Mutants of an antibody Fv against ribosomal protein bS20

The target was bacterial small ribosomal subunit protein bS20: MAHSRSAKKRIETIRKRTERNKSAKSALKTAIRRFEEAVQGDDKEQAREKLQKALVSIDKGVSKGILHKNTAARRKSRLTKKFNIITG

The starting antibody Fv was: VH: EVQLVQSGAEVKKPGESLKISCKGSGYSFAKYPTGWVRQMPGKGLEWMGIINLKFRFIRYSPSFQGQVTISADKSITTAYLQWSSLKASDTAMYYCARYNIRPDEPDFDLWGQGTLVTVSS VL: DIVMTQTPLSSPVTLGQPASISCRSSQSDPYGDSDSDVSWLQQRPGQPPRLLIYEASNRLSGVPDRFSGSGAGTDFTLKISRVEAEDVGVYYCMQTFSRNPTFGGGTKVEIK

A model of the two together, with the target as the first chain:
């Protein structure tokens, strides 16, 4: 009885975590895509705005456990470099 | 499919002008900066500068500022490197390269085949 | 400009033996460390440069696994574990983390 109840709780915990992770990963991909779209335009301030939103989304990924701290730092640095090189 | 194709070899005399080209195809040319690299005979690679049409800038390496002109024509997806008065020391192979705008990919992911410029009296 | 100092200038190697090429930058990449924007290019005789390694250690698809890159900070290394005849050429390191990329002076790899 207790063993069966513990298994049900474990299954539900895994399901909730999986759905949260899928949503967070999707939000992160969208933020990065919007930055990539903005650097393909000709508005530096829009590109800066999208950069900041992407950096925030990466930090949220760490808070939600879908990114390691080191991976997040690398991604943030790479986006910032691309902005600085591309926008002049 | 995605490629940079450069104009053919040139044999010139000192004092002549020259404009060589680098045509990008298979991608949205105006979205990607294009850079130029010099390689003098038997020597290494030297960065010359880069043009970005979307953000409307040209950035020259300090060694090449005032020595060459970088330009582009997006209607024919072509970047240019130009001299108003060639010197014998301009004898070199010249490469163009595309700067990749994608964060997770190599920065200079596409190179032209090179244009040999020979300047001799 | 960031100076890339490459050694050796020439690396004659017996077929099947390893080669090791060093590159030192005058500044570190402010955007990375073990993934610094330092690339390795191969230039075979009569050919344009070809990208082998990017971000210090990432091998481009289609590049043989005998090529490996490593390094962090200001010190970077390209290794060829077993040199083959097709590996003859000049190898350049390149930094792309500044607004003006710069290259090392090149290392000629040749079979002795």
């Amino acid at each position: 009885m207790a063993h069966s109840r513990s298994a049900k709780k474990r299954i539900e915990t895994i399901r909730k975590r999986t759905e949260r992770n899928k949503s967070a990963k999707s939000a992160l991909k969208t933020a990065i895509r919007r930055f990539e779209e903005a650097v393909q335009g000709d508005d530096k301030e829009q590109a800066r705005e999208k950069l900041q939103k992407a950096l925030v989304s990466i930090d949220k990924g760490v808070s939600k456990g879908i990114l390691h701290k080191n991976t997040a730092a690398r991604r943030k640095s790479r986006l910032t470099k691309k902005f600085n090189i591309i926008t002049g | 499919e995605v490629q940079l194709v450069q104009s053919g070899a040139e044999v010139k005399k000192p004092g002549e002008s020259l404009k060589i080209s680098c045509k990008g195809s298979g991608y949205s040319f105006a979205k990607y900066p294009t850079g130029w690299v010099r390689q003098m005979p038997g020597k290494g690679l030297e960065w010359m500068g880069i043009i970005n049409l979307k953000f409307r800038f040209i950035r020259y390496s300090p060694s090449f500022q005032g020595q060459v002109t970088i330009s582009a024509d997006k209607s024919i997806t072509t970047a240019y490197l130009q001299w108003s008065s060639l010197k014998a020391s301009d004898t070199a192979m010249y490469y163009c390269a595309r700067y990749n705008i994608r964060p997770d990919e190599p920065d200079f992911d596409l190179w032209g085949q090179g244009t040999l410029v020979t300047v001799s009296s | 400009d960031i100076v890339m100092t490459q050694t050796p200038l020439s690396s004659p190697v017996t077929l099947g033996q390893p080669a090791s090429i060093s590159c030192r930058s005058s500044q570190s990449d402010p955007y990375g460390d073990s993934d610094s924007d330092v690339s390795w290019l191969q230039q075979r005789p009569g050919q344009p440069p070809r990208l082998l390694i990017y971000e210090a250690s990432n091998r481009l698809s289609g590049v043989p696994d005998r090529f490996s890159g490593s390094g962090a900070g200001t010190d970077f290394t390209l290794k060829i574990s077993r040199v083959e005849a097709e590996d003859v050429g000049v190898y350049y390191c390149m930094q792309t983390f500044s607004r003006n990329p710069t290259f090392g002076g090149g290392t000629k790899v040749e079979i002795k």

The site on the target spanned two mostly helical stretches, roughly Phe35 to Ala47 and Asn70 to the terminal Gly88. The first was rich in acidic residues, the second in arginine and lysine. Numbering ran sequentially along each chain, with no antibody scheme. All structures and outcomes here were computed, and none was checked by experiment. Each mutant was compared with the template, the best design up to that point.

1. With light-chain Asn58 to Glu and Arg99 to Ser, the modelled interface held steady, and the template stayed. Light-chain Arg99 had hydrogen-bonded to the target backbone at Asn84 and Gly88, whereas serine only grazed target Ile85. Light-chain position 58 lost a faint contact with target Arg74. Those interactions appeared dispensable.

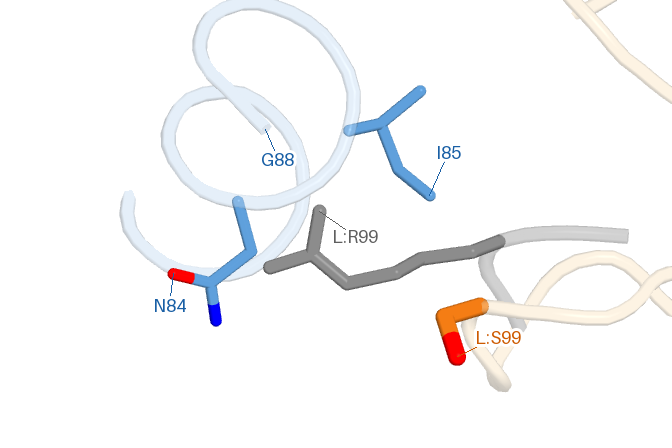
Light-chain Arg99 to Ser, with the old side chain in gray, the new in orange, and target Asn84, Ile85 and Gly88 in blue. In every panel, a dashed line is a polar contact in that particular model; only those that persist from model to model count as bonds in the text.

2. Heavy-chain Asp104 to Ser and Asp107 to Ile made the modelled interface deteriorate. Both sat in CDR-H3, where Asp104 had only brushed target Arg74, but Asp107 had formed salt bridges with target Arg78, Lys81 and Lys82. The mutant could not be placed reliably, so the cost of removing an acid from that basic patch remained an inference.

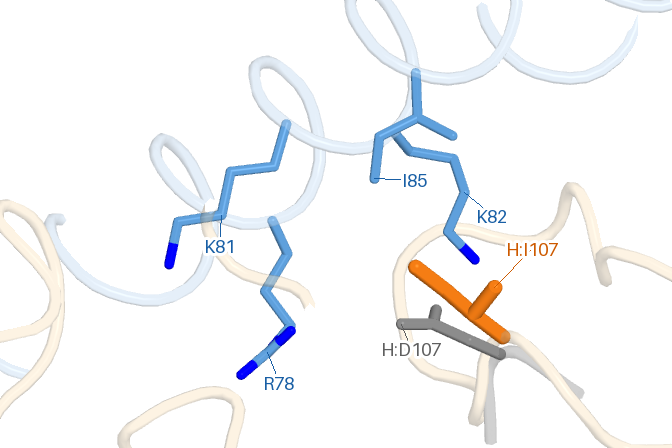
Heavy-chain Asp107 to Ile, beside target Arg78, Lys81, Lys82 and Ile85.

3. After heavy-chain Arg102 to Lys and Asp107 to Arg, the modelled interface deteriorated sharply, leaving no dependable binding geometry. The first mutation kept the charge of a residue that had just reached target Lys82. The second reversed the charge facing the basic patch, making repulsion the likelier cause.

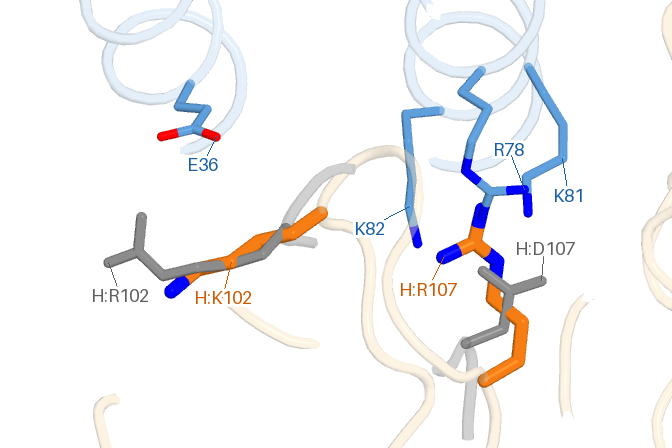
Heavy-chain Asp107 to Arg and Arg102 to Lys, laid onto the template's pose, with target Glu36, Arg78, Lys81 and Lys82.

4. Heavy-chain Lys31 to Glu came with heavy-chain Tyr99 to Ile, and the modelled interface deteriorated greatly. The CDR-H1 lysine had hydrogen-bonded to target Gln40, while the CDR-H3 tyrosine had rested against target Lys82, Ile85 and Ile86. The new arrangement was uncertain. Losing the broad ring, or adding an acid near the target's acidic stretch, could each have contributed.

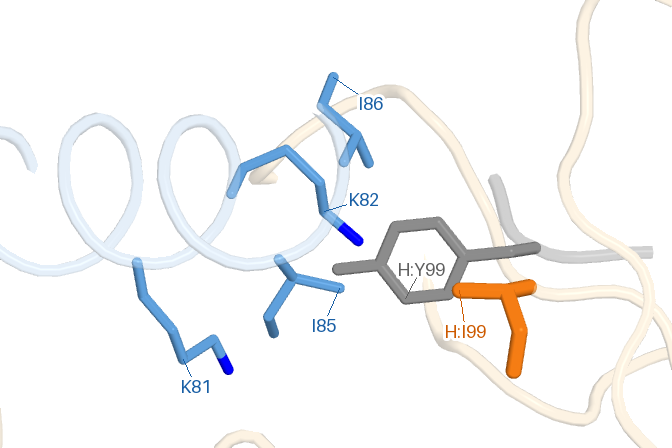
Heavy-chain Tyr99 to Ile, with target Lys81, Lys82, Ile85 and Ile86.

5. With heavy-chain Asn100 to Tyr and light-chain Asp37 to Glu, the modelled interface deteriorated severely. The asparagine had used its backbone to hydrogen-bond with target Lys82, and the CDR-L1 aspartate had formed salt bridges with target Arg78 and Lys81. No trustworthy pose emerged. Since charge was conserved, the bulkier ring or the longer acid may have fitted poorly.

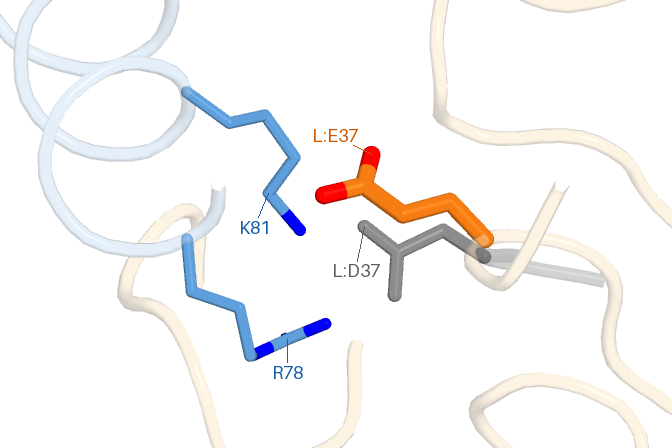
Light-chain Asp37 to Glu, overlaid on the template's pose beside target Arg78 and Lys81.

6. Heavy-chain Ile101 to Arg and light-chain Thr96 to Asp brought a large deterioration in the modelled interface. The isoleucine had packed against target Gln40 and Ile86, while the threonine had scarcely met target Lys81. A long, charged side chain plausibly suited the isoleucine's partly nonpolar spot badly, but the pose was unresolved and neither mutation was tested alone.

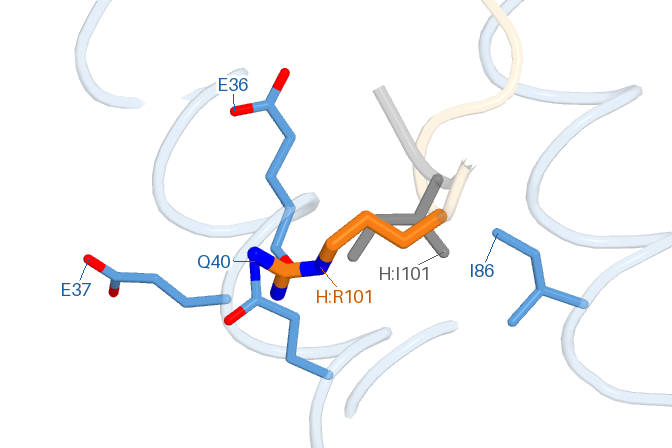
Heavy-chain Ile101 to Arg, laid onto the template's pose, with target Glu36, Glu37, Gln40 and Ile86.

7. With heavy-chain Lys54 to Gly and light-chain Ser34 to Gly, the modelled interface improved, and this mutant became the template. The CDR-H2 lysine had lain against target Gln40 and Gly41, which glycine only skimmed. Neighbouring heavy-chain Phe55 gained a backbone-to-backbone hydrogen bond with target Gly41 and packing against Ala47. Target Ile86 now met heavy-chain Pro33 instead of that phenylalanine, and heavy-chain Pro103 left target Glu36. Glycine may have let CDR-H2 settle differently. Light-chain position 34 had no stable contact before or after, though an indirect effect remained possible.

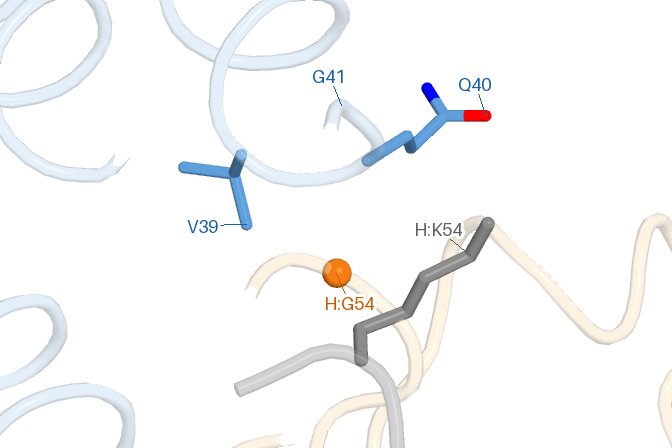
Heavy-chain Lys54 to Gly, beside target Val39, Gln40 and Gly41.

8. Heavy-chain Asp107 to Gln was paired with light-chain Phe97 to Trp, and the modelled interface deteriorated. Glutamine still touched target Lys82 but lost the salt bridges to it and to Arg78. The tryptophan packed against target Lys81, and heavy-chain Asp104 gained a salt bridge to target Arg75, among other shifts. Those gains apparently could not replace the charge at heavy-chain position 107.

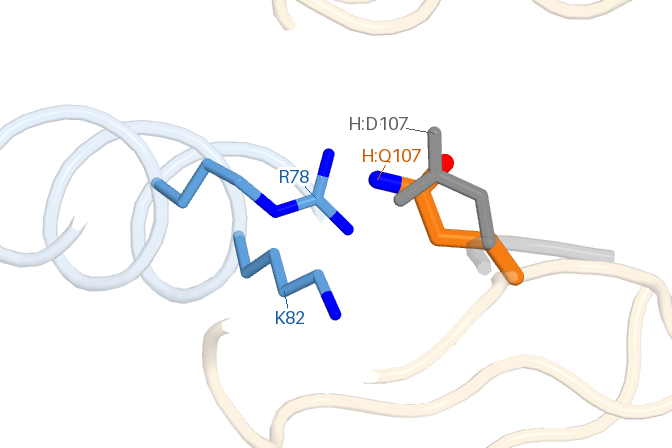
Heavy-chain Asp107 to Gln, facing target Arg78 and Lys82.

9. After heavy-chain Arg59 to Asn and Glu105 to Ile, the modelled interface deteriorated steeply. The arginine had made only glancing contact with the target's C-terminal residues, and the glutamate had hydrogen-bonded through its backbone to target Arg78. With no reliable placement of the mutant, these modest contacts did not explain so large a loss.

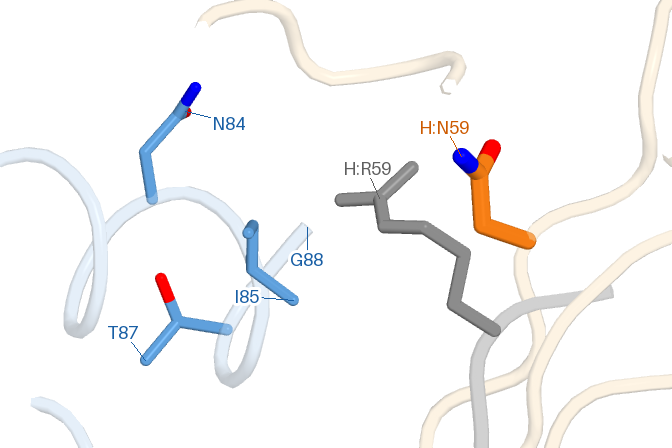
Heavy-chain Arg59 to Asn, near target Asn84, Ile85, Thr87 and Gly88.

10. Light-chain Ser98 to Asn and Arg99 to Asn left the modelled interface essentially unchanged, and neither was kept. In CDR-L3, position 98 still grazed target Ile85, while position 99 loosened its packing against target Asn84 and Gly88. As in the first mutant, this arginine seemed optional.

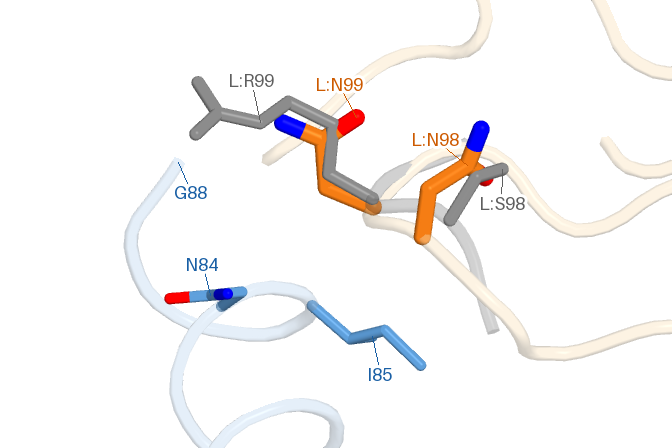
Light-chain Arg99 to Asn and Ser98 to Asn, with target Asn84, Ile85 and Gly88.

11. With heavy-chain Pro103 to Glu and light-chain Glu55 to Asp, the modelled interface stayed level, so the template stood. The new glutamate formed a salt bridge with target Arg75 and preserved the backbone hydrogen bond to Arg78. The shorter CDR-L2 acid paired with target Arg74 as well as Arg78. Some packing was lost elsewhere, and the added ion pairs may have barely repaid the cost of shedding water.

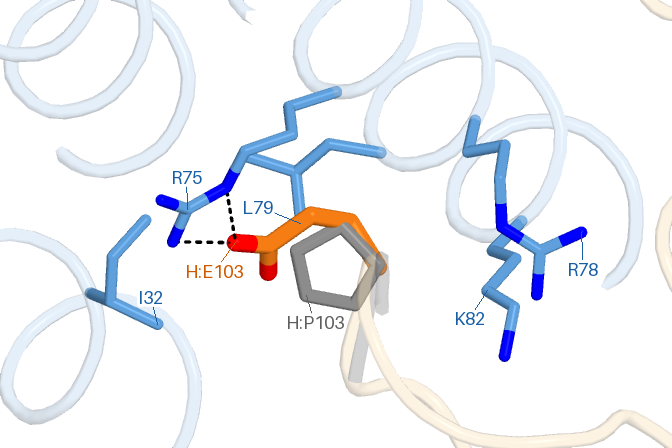
Heavy-chain Pro103 to Glu, among target Ile32, Arg75, Arg78, Leu79 and Lys82.

12. Heavy-chain Phe55 to Glu and light-chain Phe97 to Gln improved the modelled interface, and both entered the template. The heavy-chain ring had covered target Val39, Asp43, Lys44, Ala47 and Thr87, yet glutamate found no lasting contact. The glutamine, like its predecessor, only brushed target Lys81. Other contacts came and went: heavy-chain Asn52 gained a hydrogen bond to the backbone of target Gly41, and heavy-chain Arg56 and Phe57 reached target Asp42 and Val39, respectively. A shift of CDR-H2 may have compensated, but the contacts gave no clear reason for the gain.

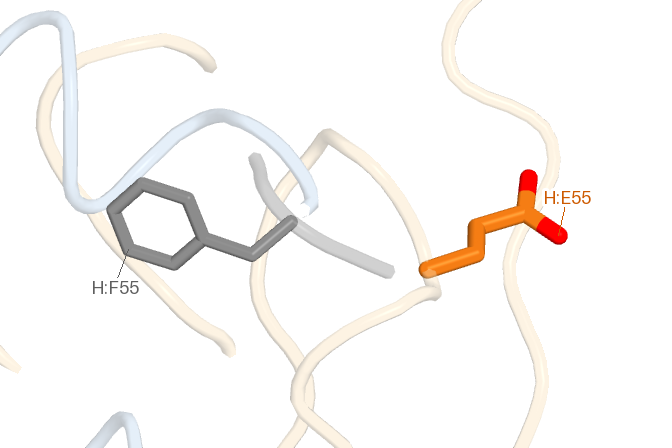
Heavy-chain Phe55 to Glu, with the old binder laid onto the new pose and no target residue near enough to draw.

13. Heavy-chain Glu55 to Phe came with heavy-chain Ile101 to Pro, and the modelled interface improved, giving a new template. The restored ring spread over target Val39, Gly41 through Lys44, Ala47, Ile86 and Thr87. Proline kept the contacts with target Val39 and Gln40 and exchanged Glu36 for Ile86. Heavy-chain Lys31 regained packing against target Gln40, and heavy-chain Asn52 moved its hydrogen bonding to the backbone of target Ile86. Aromatic packing, a stiffer CDR-H3, or both could have helped.

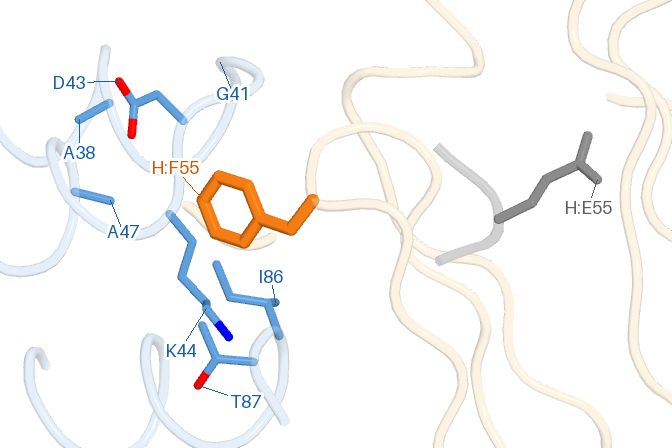
Heavy-chain Glu55 to Phe, with the old binder laid onto the new pose, among target Ala38, Gly41, Asp43, Lys44, Ala47, Ile86 and Thr87.

14. Light-chain Asp37 to Gln and Tyr54 to Glu made little difference to the modelled interface and were not carried forward. Glutamine gave up the salt bridges to target Arg78 and Lys81, though it touched both and hydrogen-bonded to the arginine. Meanwhile the new framework glutamate formed its own salt bridge with target Arg78. One acid may have stood in for the other.

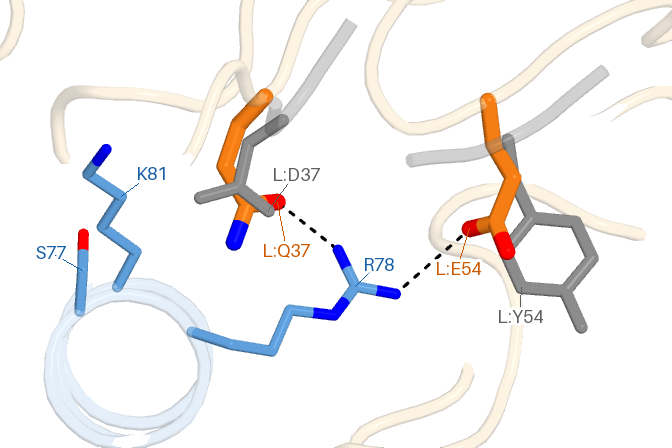
Light-chain Asp37 to Gln and Tyr54 to Glu, with target Ser77, Arg78 and Lys81.

15. After light-chain Gly32 to Leu and Tyr54 to Trp, the modelled interface was much the same, and the template remained. Leucine reached target Ala73 and Arg74, where glycine had made no consistent contact, and tryptophan leaned on target Arg78. However, light-chain Glu55 lost its salt bridge to that arginine, perhaps cancelling the added packing.

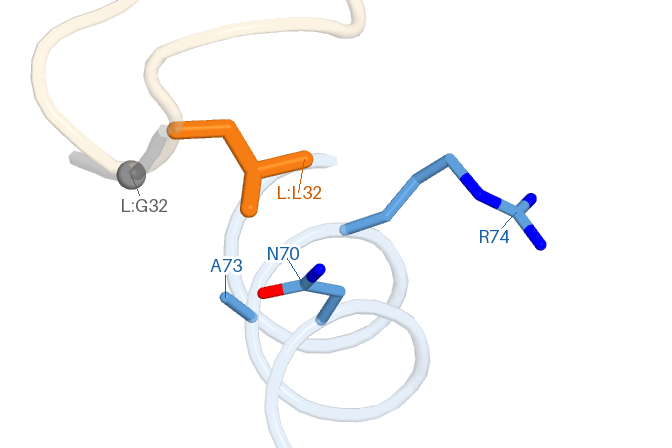
Light-chain Gly32 to Leu, beside target Asn70, Ala73 and Arg74.

The best design overall was mutant 13: VH: EVQLVQSGAEVKKPGESLKISCKGSGYSFAKYPTGWVRQMPGKGLEWMGIINLGFRFIRYSPSFQGQVTISADKSITTAYLQWSSLKASDTAMYYCARYNPRPDEPDFDLWGQGTLVTVSS VL: DIVMTQTPLSSPVTLGQPASISCRSSQSDPYGDGDSDVSWLQQRPGQPPRLLIYEASNRLSGVPDRFSGSGAGTDFTLKISRVEAEDVGVYYCMQTQSRNPTFGGGTKVEIK

It carried heavy-chain Lys54 to Gly and Ile101 to Pro, with light-chain Ser34 to Gly and Phe97 to Gln. Its interface was predicted with confidence and had improved greatly over the start.

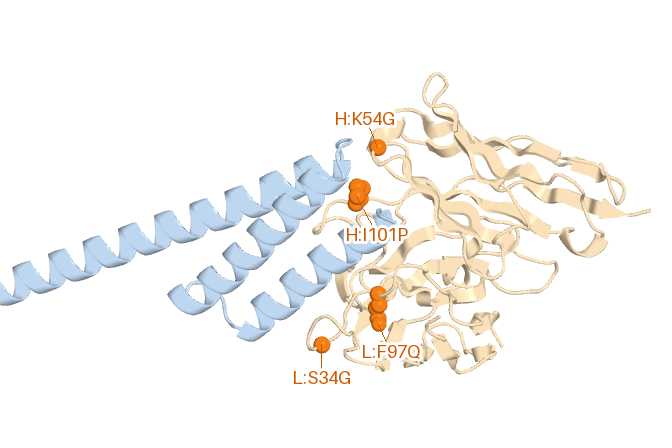
The whole final complex, with the target in pale blue, the binder in pale orange and side chains that differ from the start as orange spheres.

So what did this target want? First, the predictions favored acids facing target Arg78, Lys81 and Lys82, supplied by heavy-chain Asp107 and light-chain Asp29, Asp37 and Glu55. Heavy-chain Asp107 had the strongest case: nonpolar, polar and basic replacements all accompanied deterioration, though each came with a second mutation. Backbone hydrogen bonds from CDR-H3 reinforced the same patch.

Second, they favored aromatic or compact nonpolar side chains around target Val39, Ile85 and Ile86, namely heavy-chain Phe55, Phe57, Tyr99 and Pro101, with glycine at heavy-chain position 54. Heavy-chain Phe55 packed broadly, although one improved mutant did without it.

The changes to avoid, each seen only within a pair, were arginine at heavy-chain 101 or 107, loss of the heavy-chain Tyr99 ring, bulk at heavy-chain 100 with a longer acid at light-chain 37, and joint replacement of heavy-chain Arg59 and Glu105. Light-chain position 99 tolerated smaller polar residues, and extra salt bridges or packing around target Ala73 to Arg75 brought no predicted gain.